User: The target is an OmpA family protein from Dyadobacter.

Target sequence: MDKQAQELKQAIPDATVERVGEGINLTFNSGLLFKLNSSELSEGAKTELKKVGGILSKYDDTQILLEGHTDDTGSDDYNMKLSERRAESVSKYLESQNIPSARLRTKWYGESQPKFANDSEVNREKNRRVELAIFANDTMKKDAEKGEIR

Starting minibinder sequence: DERREELKRRLLEAFERAYRANREFMKEFERYYKANGGDDELLDRVEELMHDEFMEFKRAFLAFYRAI

Here is the predicted structure of the unmutated complex.
């Protein structure tokens, strides 16, 4: 995990890479990932996520949880749908980069899990994000994934 | 000078009040619409439009604010 984290930090300096317990947490601000007011990935985002995909392929004994988040602009239901679409866009792109769907899971939280108080544009920008939690498989999960999860 | 910075700070505070008012309106709008059995497709389109228009307003304000 330490070597993978170092490679991620070097490959994607604009994202935040942190060791969290035995895993890695990778944070992208939505402004870096998506076209304005969209869940469509920017060309810059595709370049960055291609690099992430290469590292995930090299260190292939991991699961990846993608989590979508928004600020508190708009309604609760709209923000849930926006966070879902954004998490799914990242997931679909990683899958197109040959990451098996069995390694990828998505969750979305709309505005309900802020990292910072939504009391300034600086903080709201930090809350508009997609997080990737990367953690090691175990033998039972790996076997089950080959049989059950696509 | 100190007076310019004070007026600039007051402008940002006024924007933050507008931000909170928009947030409150959107939450009340959704609550009312759901309680009164509205068309879910129409609600989704209106919420998306209102969200996107406020984000554009914010972008315009911040561009101006950063330039002064």
């Amino acid at each position: 995990m330490d070597k993978q984290a170092q490679e991620l930090k070097q490959a994607i300096p604009d994202a935040t890479v942190e060791r969290v317990g035995e895993g890695i947490n990778l944070t992208f601000n939505s402004g870096l990932l998506f076209k304005l007011n969209s869940s469509e990935l920017s060309e810059g985002a595709k370049t960055e996520l291609k690099k992430v995909g290469g590292i995930l392929s090299k260190y292939d004994d991991t699961q990846i949880l993608l989590e979508g988040h928004t600020d508190d602009t708009g309604s609760d239901d709209y923000n849930m749908k926006l966070s879902e679409r954004r998490a799914e866009s990242v997931s679909k792109y990683l899958e197109s980069q040959n990451i098996p769907s069995a390694r990828l899971r998505t969750k979305w939280y709309g505005e309900s899990q802020p990292k910072f108080a939504n009391d300034s544009e600086v903080n709201r920008e930090k809350n508009r994000r997609v997080e990737l939690a990367i953690f090691a498989n175990d033998t039972m999960k790996k076997d089950a994934e080959k049989g059950e999860i696509r | 000078d100190e007076r310019r910075e004070e007026l600039k700070r007051r402008l940002l505070e006024a924007f933050e009040r507008a931000y909170r008012a928009n947030r409150e309106f959107m939450k009340e709008f959704e609550r009312y619409y759901k309680a009164n059995g509205g068309d879910d497709e129409l609600l989704d389109r209106v919420e998306e439009l209102m969200h996107d228009e406020f984000m554009e307003f914010k972008r315009a304000f911040l561009a101006f604010y950063r330039a002064i």

Reply: All structures and binding effects here are computed rather than measured.

User: Is M55E predicted to leave binding intact?

Reply: Yes, essentially untouched. Met55, on the binder's second helix, rests against the target's Thr73 and Arg128. Glutamate gives up that packing and sits near the like-charged target Asp71, yet at no evident cost. The starting sequence remains the working design.

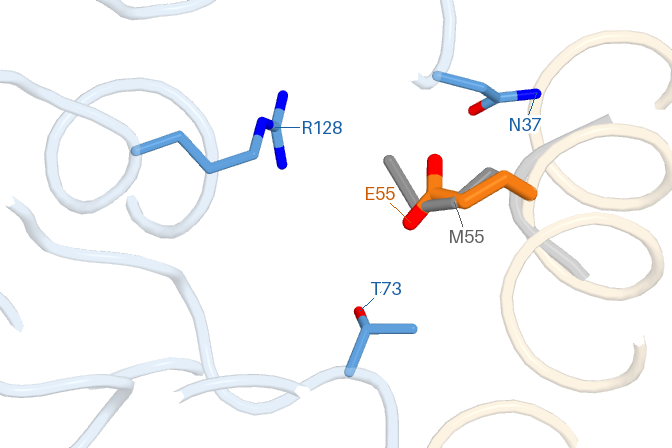
M55E near target Asn37, Thr73 and Arg128, with the old side chain in gray, the new one in orange and target residues in blue. In every panel, a dashed line is a polar contact in that particular model; the text counts only contacts that most of the models share.

User: Relative to the working design, is the E48L+D52E variant modelled as a tighter or a looser binder?

Reply: Looser, so it is set aside. On the second helix, Glu48 lies against target Tyr78 and Asp52 against target Asn37. The variant cannot be placed reliably on the target, so there are no new contacts to interpret, and neither edit can be singled out.

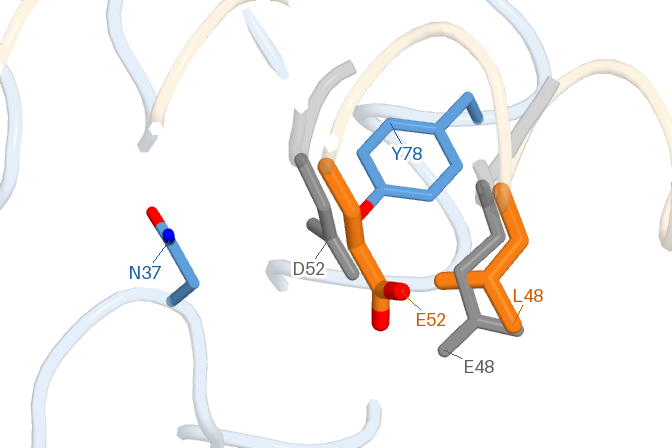
E48L+D52E, with target Asn37 and Tyr78.

User: Were the binder to carry D52G, how would it fare?

Reply: Likely on par with the working design, which stays. Glycine only grazes target Asn37, where the aspartate packs, suggesting that this side chain contributes little.

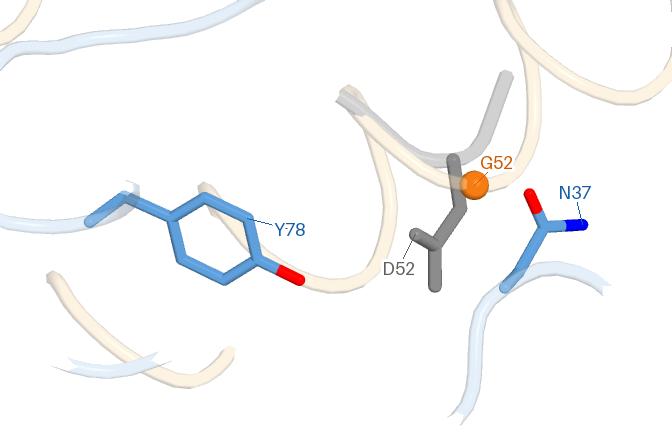
D52G, with target Asn37 and Tyr78.

User: Would E48D+D52G+K58R make a stronger or a weaker candidate?

Reply: Stronger, the predictions suggest, and it becomes the working design. The shorter Asp48 keeps the packing on target Tyr78, adds a hydrogen bond to it and forms a salt bridge with target Arg85. Arg58, like the lysine before it, pairs with target Glu121 while lying near the positive Arg128. Since D52G alone is neutral, Asp48's new polar contacts are a plausible source of the gain, though no candidate isolates them.

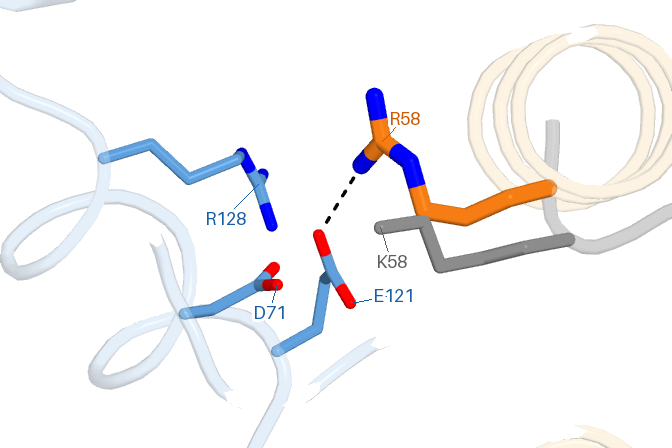
K58R, with target Asp71, Glu121 and Arg128.

User: Is K34Y expected to weaken or strengthen binding?

Reply: Neither; it's steady, and the edit is not kept. Lys34, on the binder's first helix, forms a salt bridge with target Asp77, whereas tyrosine merely brushes target Lys81. That ion pair seems dispensable, as exposed ones often are because water competes for the charges.

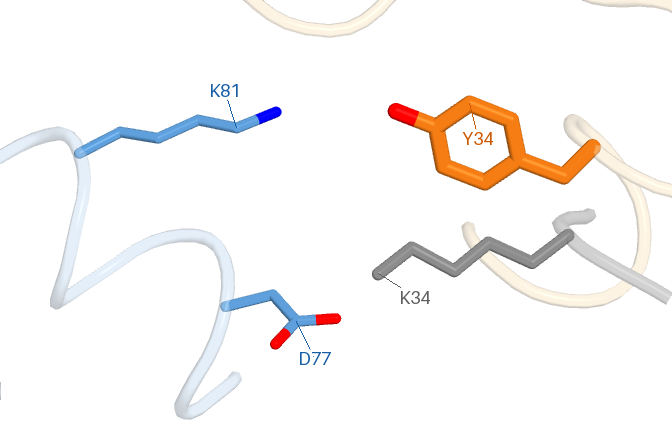
K34Y, with target Asp77 and Lys81.

User: Is it true that E47S+G52S would leave predicted binding unaffected?

Reply: Yes, essentially unaffected, so the working design stands. On the second helix, Ser47 loses glutamate's hydrogen bond to target Ser75 but still touches Tyr78, while Ser52 restores packing on target Asn37. Either both changes matter little or they offset each other.

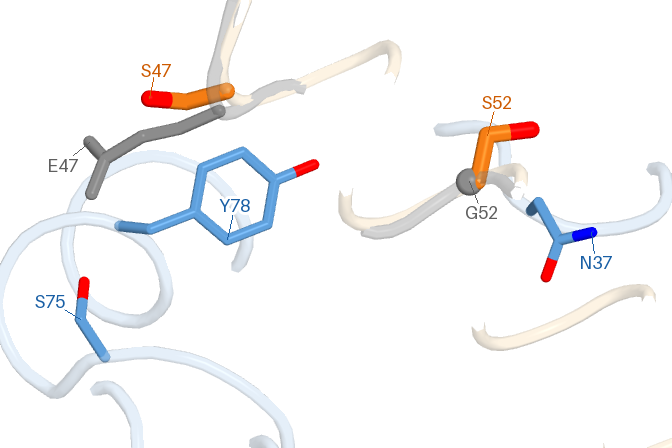
E47S+G52S, with target Asn37, Ser75 and Tyr78.

User: Does M26F leave binding intact in the model?

Reply: Yes, and it improves it, so the edit is carried forward. Met26, on the first helix, packs only on target Gly74, while phenylalanine extends across Gly74, Ser75 and Tyr78. Glycine leaves the target's backbone exposed, and a broad, flat ring probably covers that surface better than a thin, flexible chain.

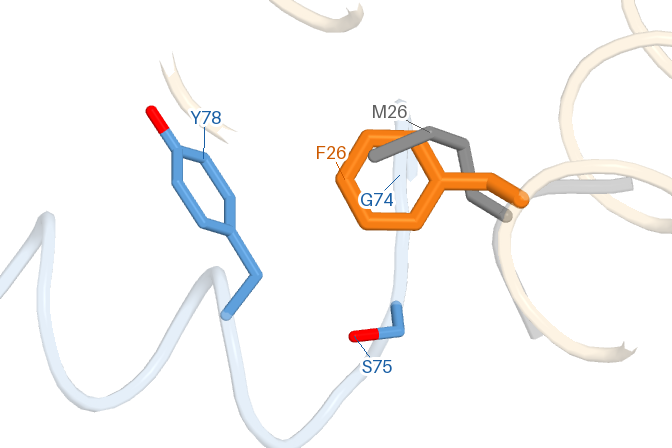
M26F, with target Gly74, Ser75 and Tyr78.

User: Is the F26E+K27E variant predicted to bind more tightly or more loosely?

Reply: Much more loosely, and it is dropped. The edits remove the ring just gained and the neighboring lysine, which leans on target Ser75. No trustworthy bound arrangement emerges. Losing the aromatic cover while bringing negative charges toward the target's Asp76 and Asp77 could explain it, but the edits' shares are unknown.

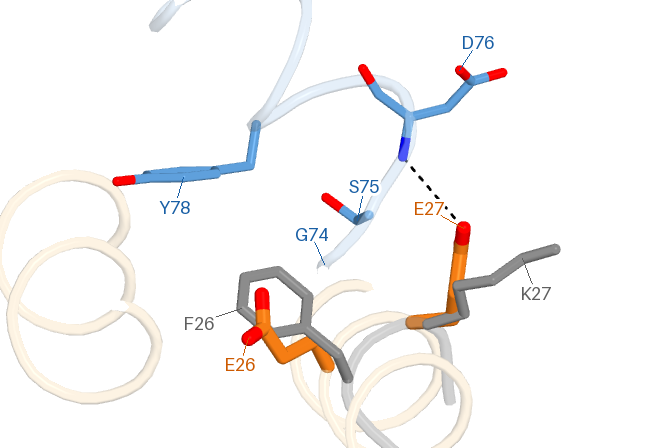
F26E+K27E, with target Gly74, Ser75, Asp76 and Tyr78.

User: How would a binder carrying Y19H+N22F fare?

Reply: Likely better than the working design, which it replaces. On the first helix, His19 keeps tyrosine's packing on target Asp72, Thr73 and Arg124 and its hydrogen bond to Asp72, but no longer bonds to Thr73. Phe22 packs on that threonine, which Asn22 hardly reaches. The binder's Arg58 also gains a salt bridge with target Asp71 and a hydrogen bond to Thr73. The pair may fit around the threonine more snugly, though the credit cannot be divided.

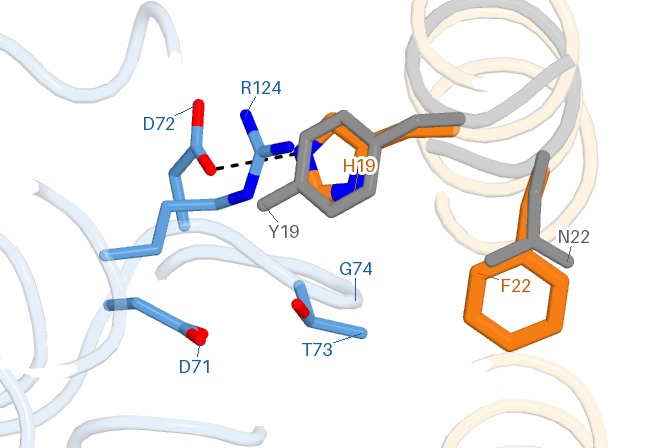
Y19H+N22F, with target Asp71, Asp72, Thr73, Gly74 and Arg124.

User: Would F54V+M55W+E56K be a stronger or a weaker candidate?

Reply: Far weaker, by prediction, and it is discarded. On the second helix, Val54 nearly loses phenylalanine's contact with target Thr73. Trp55 spreads beyond target Arg128 to Leu36 and Asn37, while Lys56 abandons glutamate's packing on Leu36 and hydrogen bond to Asn37. The binder's Phe22 and Phe26 also slip off target Thr73 and Tyr78, respectively. Disturbed packing around the threonine is a possible cause, but any of the edits could be responsible.

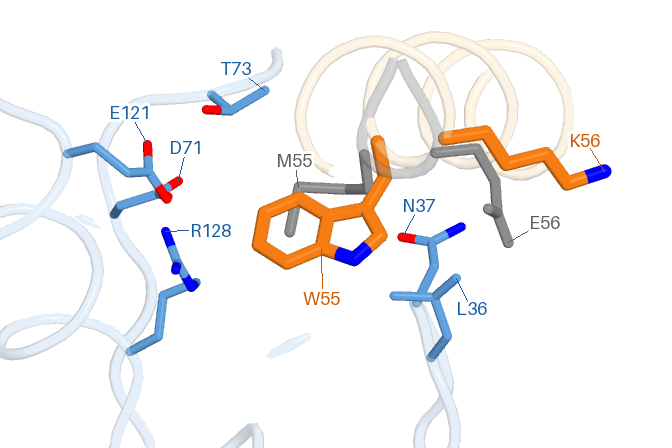
F54V+M55W+E56K, with target Leu36, Asn37, Asp71, Thr73, Glu121 and Arg128.

User: Does E47R weaken or strengthen computed binding?

Reply: Neither; it holds level, and Glu47 stays. Arginine retains the packing on target Tyr78 and adds a salt bridge with Asp77, but also approaches the target's positive Lys81. Attraction and repulsion may cancel, or this position may simply care little about charge.

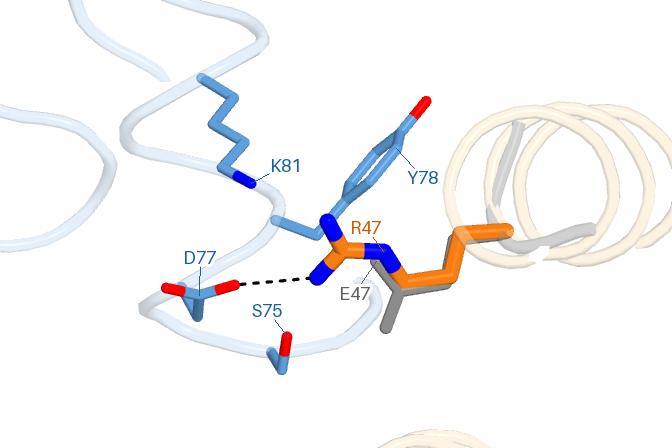
E47R, with target Ser75, Asp77, Tyr78 and Lys81.

User: Is it true that E30R would leave binding unaffected?

Reply: No, predicted binding would drop, so the edit is rejected. Glu30, on the first helix, hydrogen-bonds to target Ser75 despite sitting near the negative Asp77. Arginine pairs with Asp77, but loses the Ser75 bond and nears target Lys81, while the binder's Lys34 loses its own bridge to Asp77. One ion pair just replaces another, and the lost hydrogen bond and new repulsion may tip the balance.

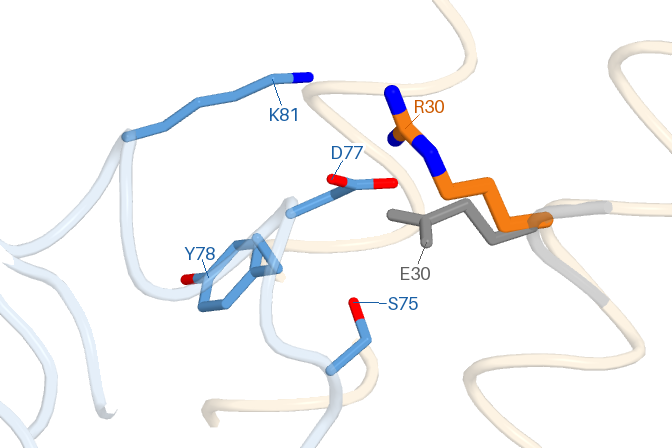
E30R, with target Ser75, Asp77, Tyr78 and Lys81.

User: Is binding expected to stay intact with F15Y?

Reply: Yes, much as it is, and the working design is unchanged. Phe15, on the first helix, only skims target Arg124. Tyrosine packs on target Glu121 and hydrogen-bonds to it, but that bond perhaps only repays the cost of displacing water.

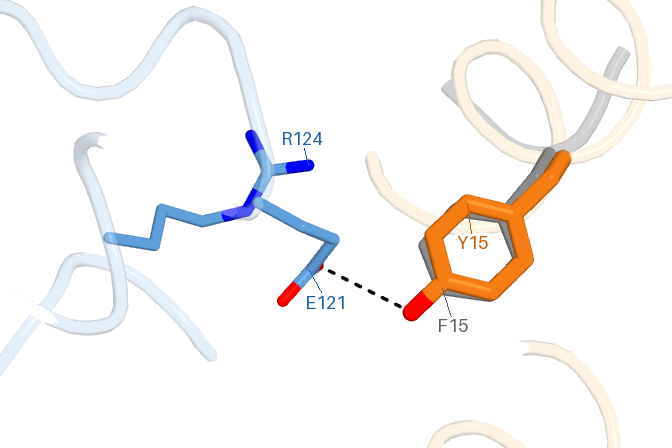
F15Y, with target Glu121 and Arg124.

User: Is the E47R+M55E variant a tighter or a looser binder than the working design?

Reply: Neither; predicted affinity matches, and neither edit is kept. Arg47 again sits on target Tyr78 between the opposite charges of Asp77 and Lys81. Glu55 trades methionine's packing on target Arg128 for contact with Asn37, including a hydrogen bond to its backbone. Both positions appear tolerant, together as well as separately.

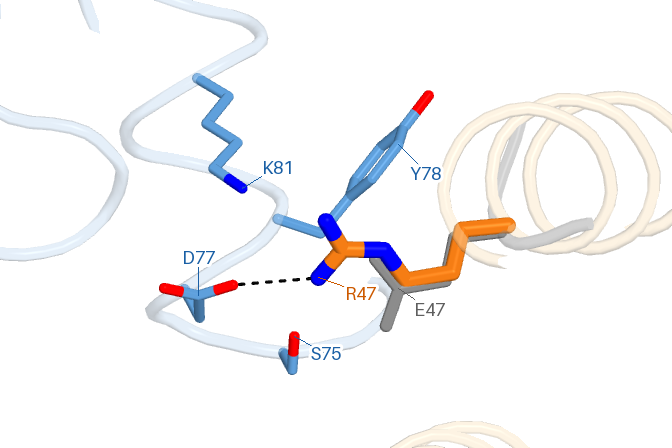
E47R, with target Ser75, Asp77, Tyr78 and Lys81.

User: Were the binder to carry E16M, how would it compare?

Reply: Likely worse, so Glu16 is retained. This first-helix residue forms a salt bridge with target Arg124. Methionine packs on Arg124 and Asp119 but cannot complement either charge, and a new hydrogen bond from the binder's His19 to Arg124 apparently fails to compensate. Unlike the ion pair at binder position 34, this one seems to matter.

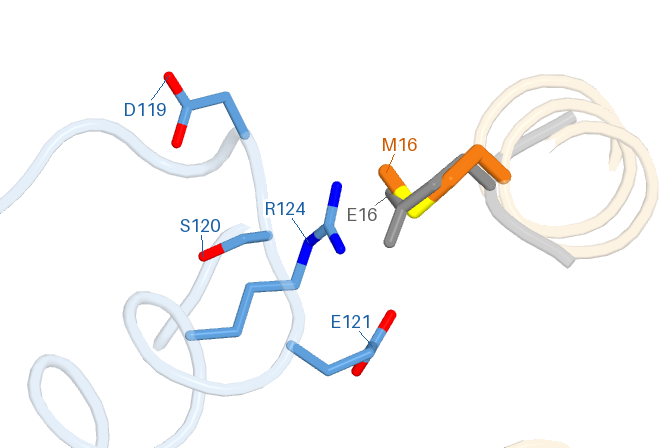
E16M, with target Asp119, Ser120, Glu121 and Arg124.

User: Would G52A+F54D make the candidate stronger or weaker?

Reply: Much weaker, it seems from the modelling, and it goes no further. Ala52 loses the hydrogen bond that Gly52's backbone now makes to target Asn37, and Asp54 scarcely reaches target Thr73. The binder's Arg58 also lets go of target Asp71 and Thr73. Because position 52 accepts aspartate and serine in earlier designs, suspicion falls on exchanging Phe54's nonpolar ring for a charge, though that edit is never tested alone.

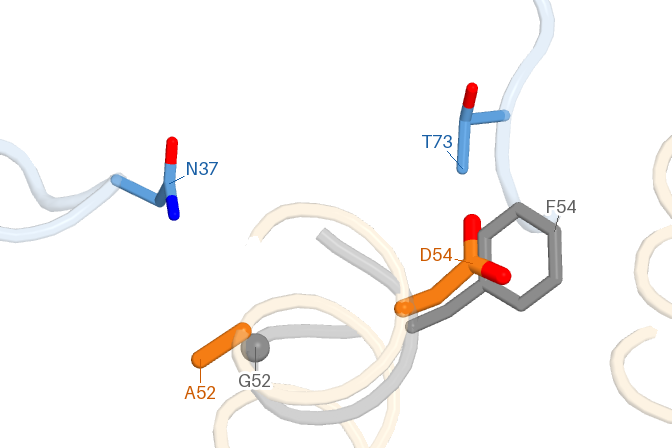
G52A+F54D, with target Asn37 and Thr73.

User: Is E56D predicted to weaken or strengthen binding?

Reply: It strengthens it, and the variant becomes the working design. Aspartate gives up glutamate's packing on target Leu36 but keeps the hydrogen bond to Asn37, and the binder's Arg59 now bonds to Asn37 too. The shorter chain may hold its charge with less flexibility while leaving the arginine room to approach.

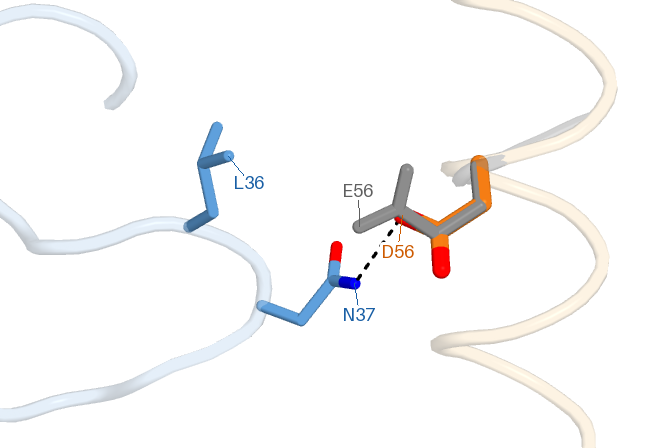
E56D, with target Leu36 and Asn37.

User: Is it true that R58I+R59E+L62H would leave binding unaffected?

Reply: No, computed binding would fall, and the edits are left out. Ile58 still touches target Glu121, but loses arginine's salt bridges with Asp71 and Glu121 and its hydrogen bond to Thr73. Glu59 loses the bond to target Asn37 and most contact with Leu36. His62 packs on target Glu121 as leucine does. The missing arginine contacts are the likeliest explanation, although the edits are not separated.

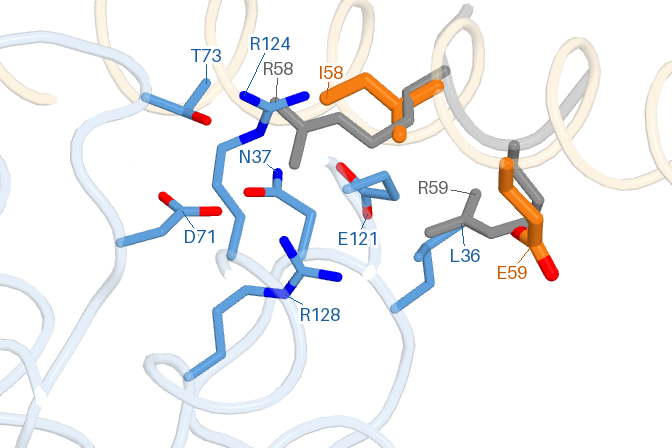
R58I+R59E+L62H, with target Leu36, Asn37, Asp71, Thr73, Glu121, Arg124 and Arg128.

User: Does H51F leave predicted binding intact?

Reply: No, it impairs binding, and His51 stays. This second-helix histidine packs on target Thr73 and Tyr78 and hydrogen-bonds to Thr73's backbone. Phenylalanine keeps the packing and even reaches target Leu82, but cannot make that bond, and the binder's Arg59 loses its bond to target Asn37. The site seems to need a polar ring more than extra nonpolar contact.

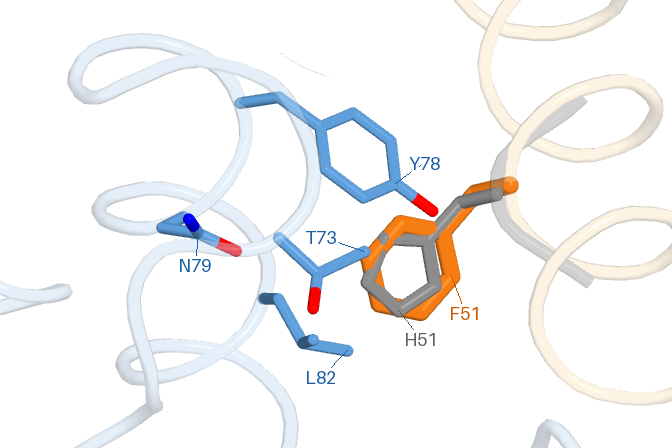
H51F, with target Thr73, Tyr78, Asn79 and Leu82.

User: Which design comes out best overall?

Reply: The one carrying Y19H+N22F+M26F+E48D+D52G+E56D+K58R. It is predicted to bind far better than the starting design, with a confidently modelled interface.

Final sequence: DERREELKRRLLEAFERAHRAFREFFKEFERYYKANGGDDELLDRVEDLMHGEFMDFRRAFLAFYRAI

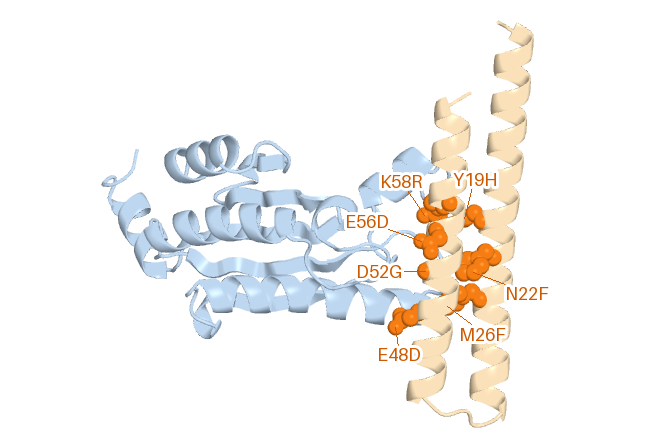
The final complex, with the target in pale blue, the binder in pale orange and side chains that differ from the start as orange spheres.

User: What does this target want from a binder?

Reply: The predictions favor two helices enclosing the target's stretch from Asp71 to Tyr78, centered on Thr73. Aromatic rings at binder positions 22, 26 and 54 cover it, with Phe26 the best supported individually. Polar partners accompany them: binder His19 bonds to target Asp72, Glu30 to target Ser75, and His51 to the backbone of target Thr73.

Around that center, they favor a binder acid at 16 facing target Arg124 and a short one at 56 facing target Asn37. Binder Asp48, toward target Tyr78 and Arg85, and binder Arg58 and Arg59, toward target Asp71, Glu121 and Asn37, also look useful, though that evidence comes from combined edits. Binder positions 15, 34, 47, 52 and 55 tolerate at least some substitutions.

The predictions argue against replacing the rings at 26 and 54 with small or acidic residues, reversing the charge at 30, or trading the polar contacts at 16 and 51 for nonpolar bulk. An added contact is not expected to help if it displaces a well-placed hydrogen bond or salt bridge.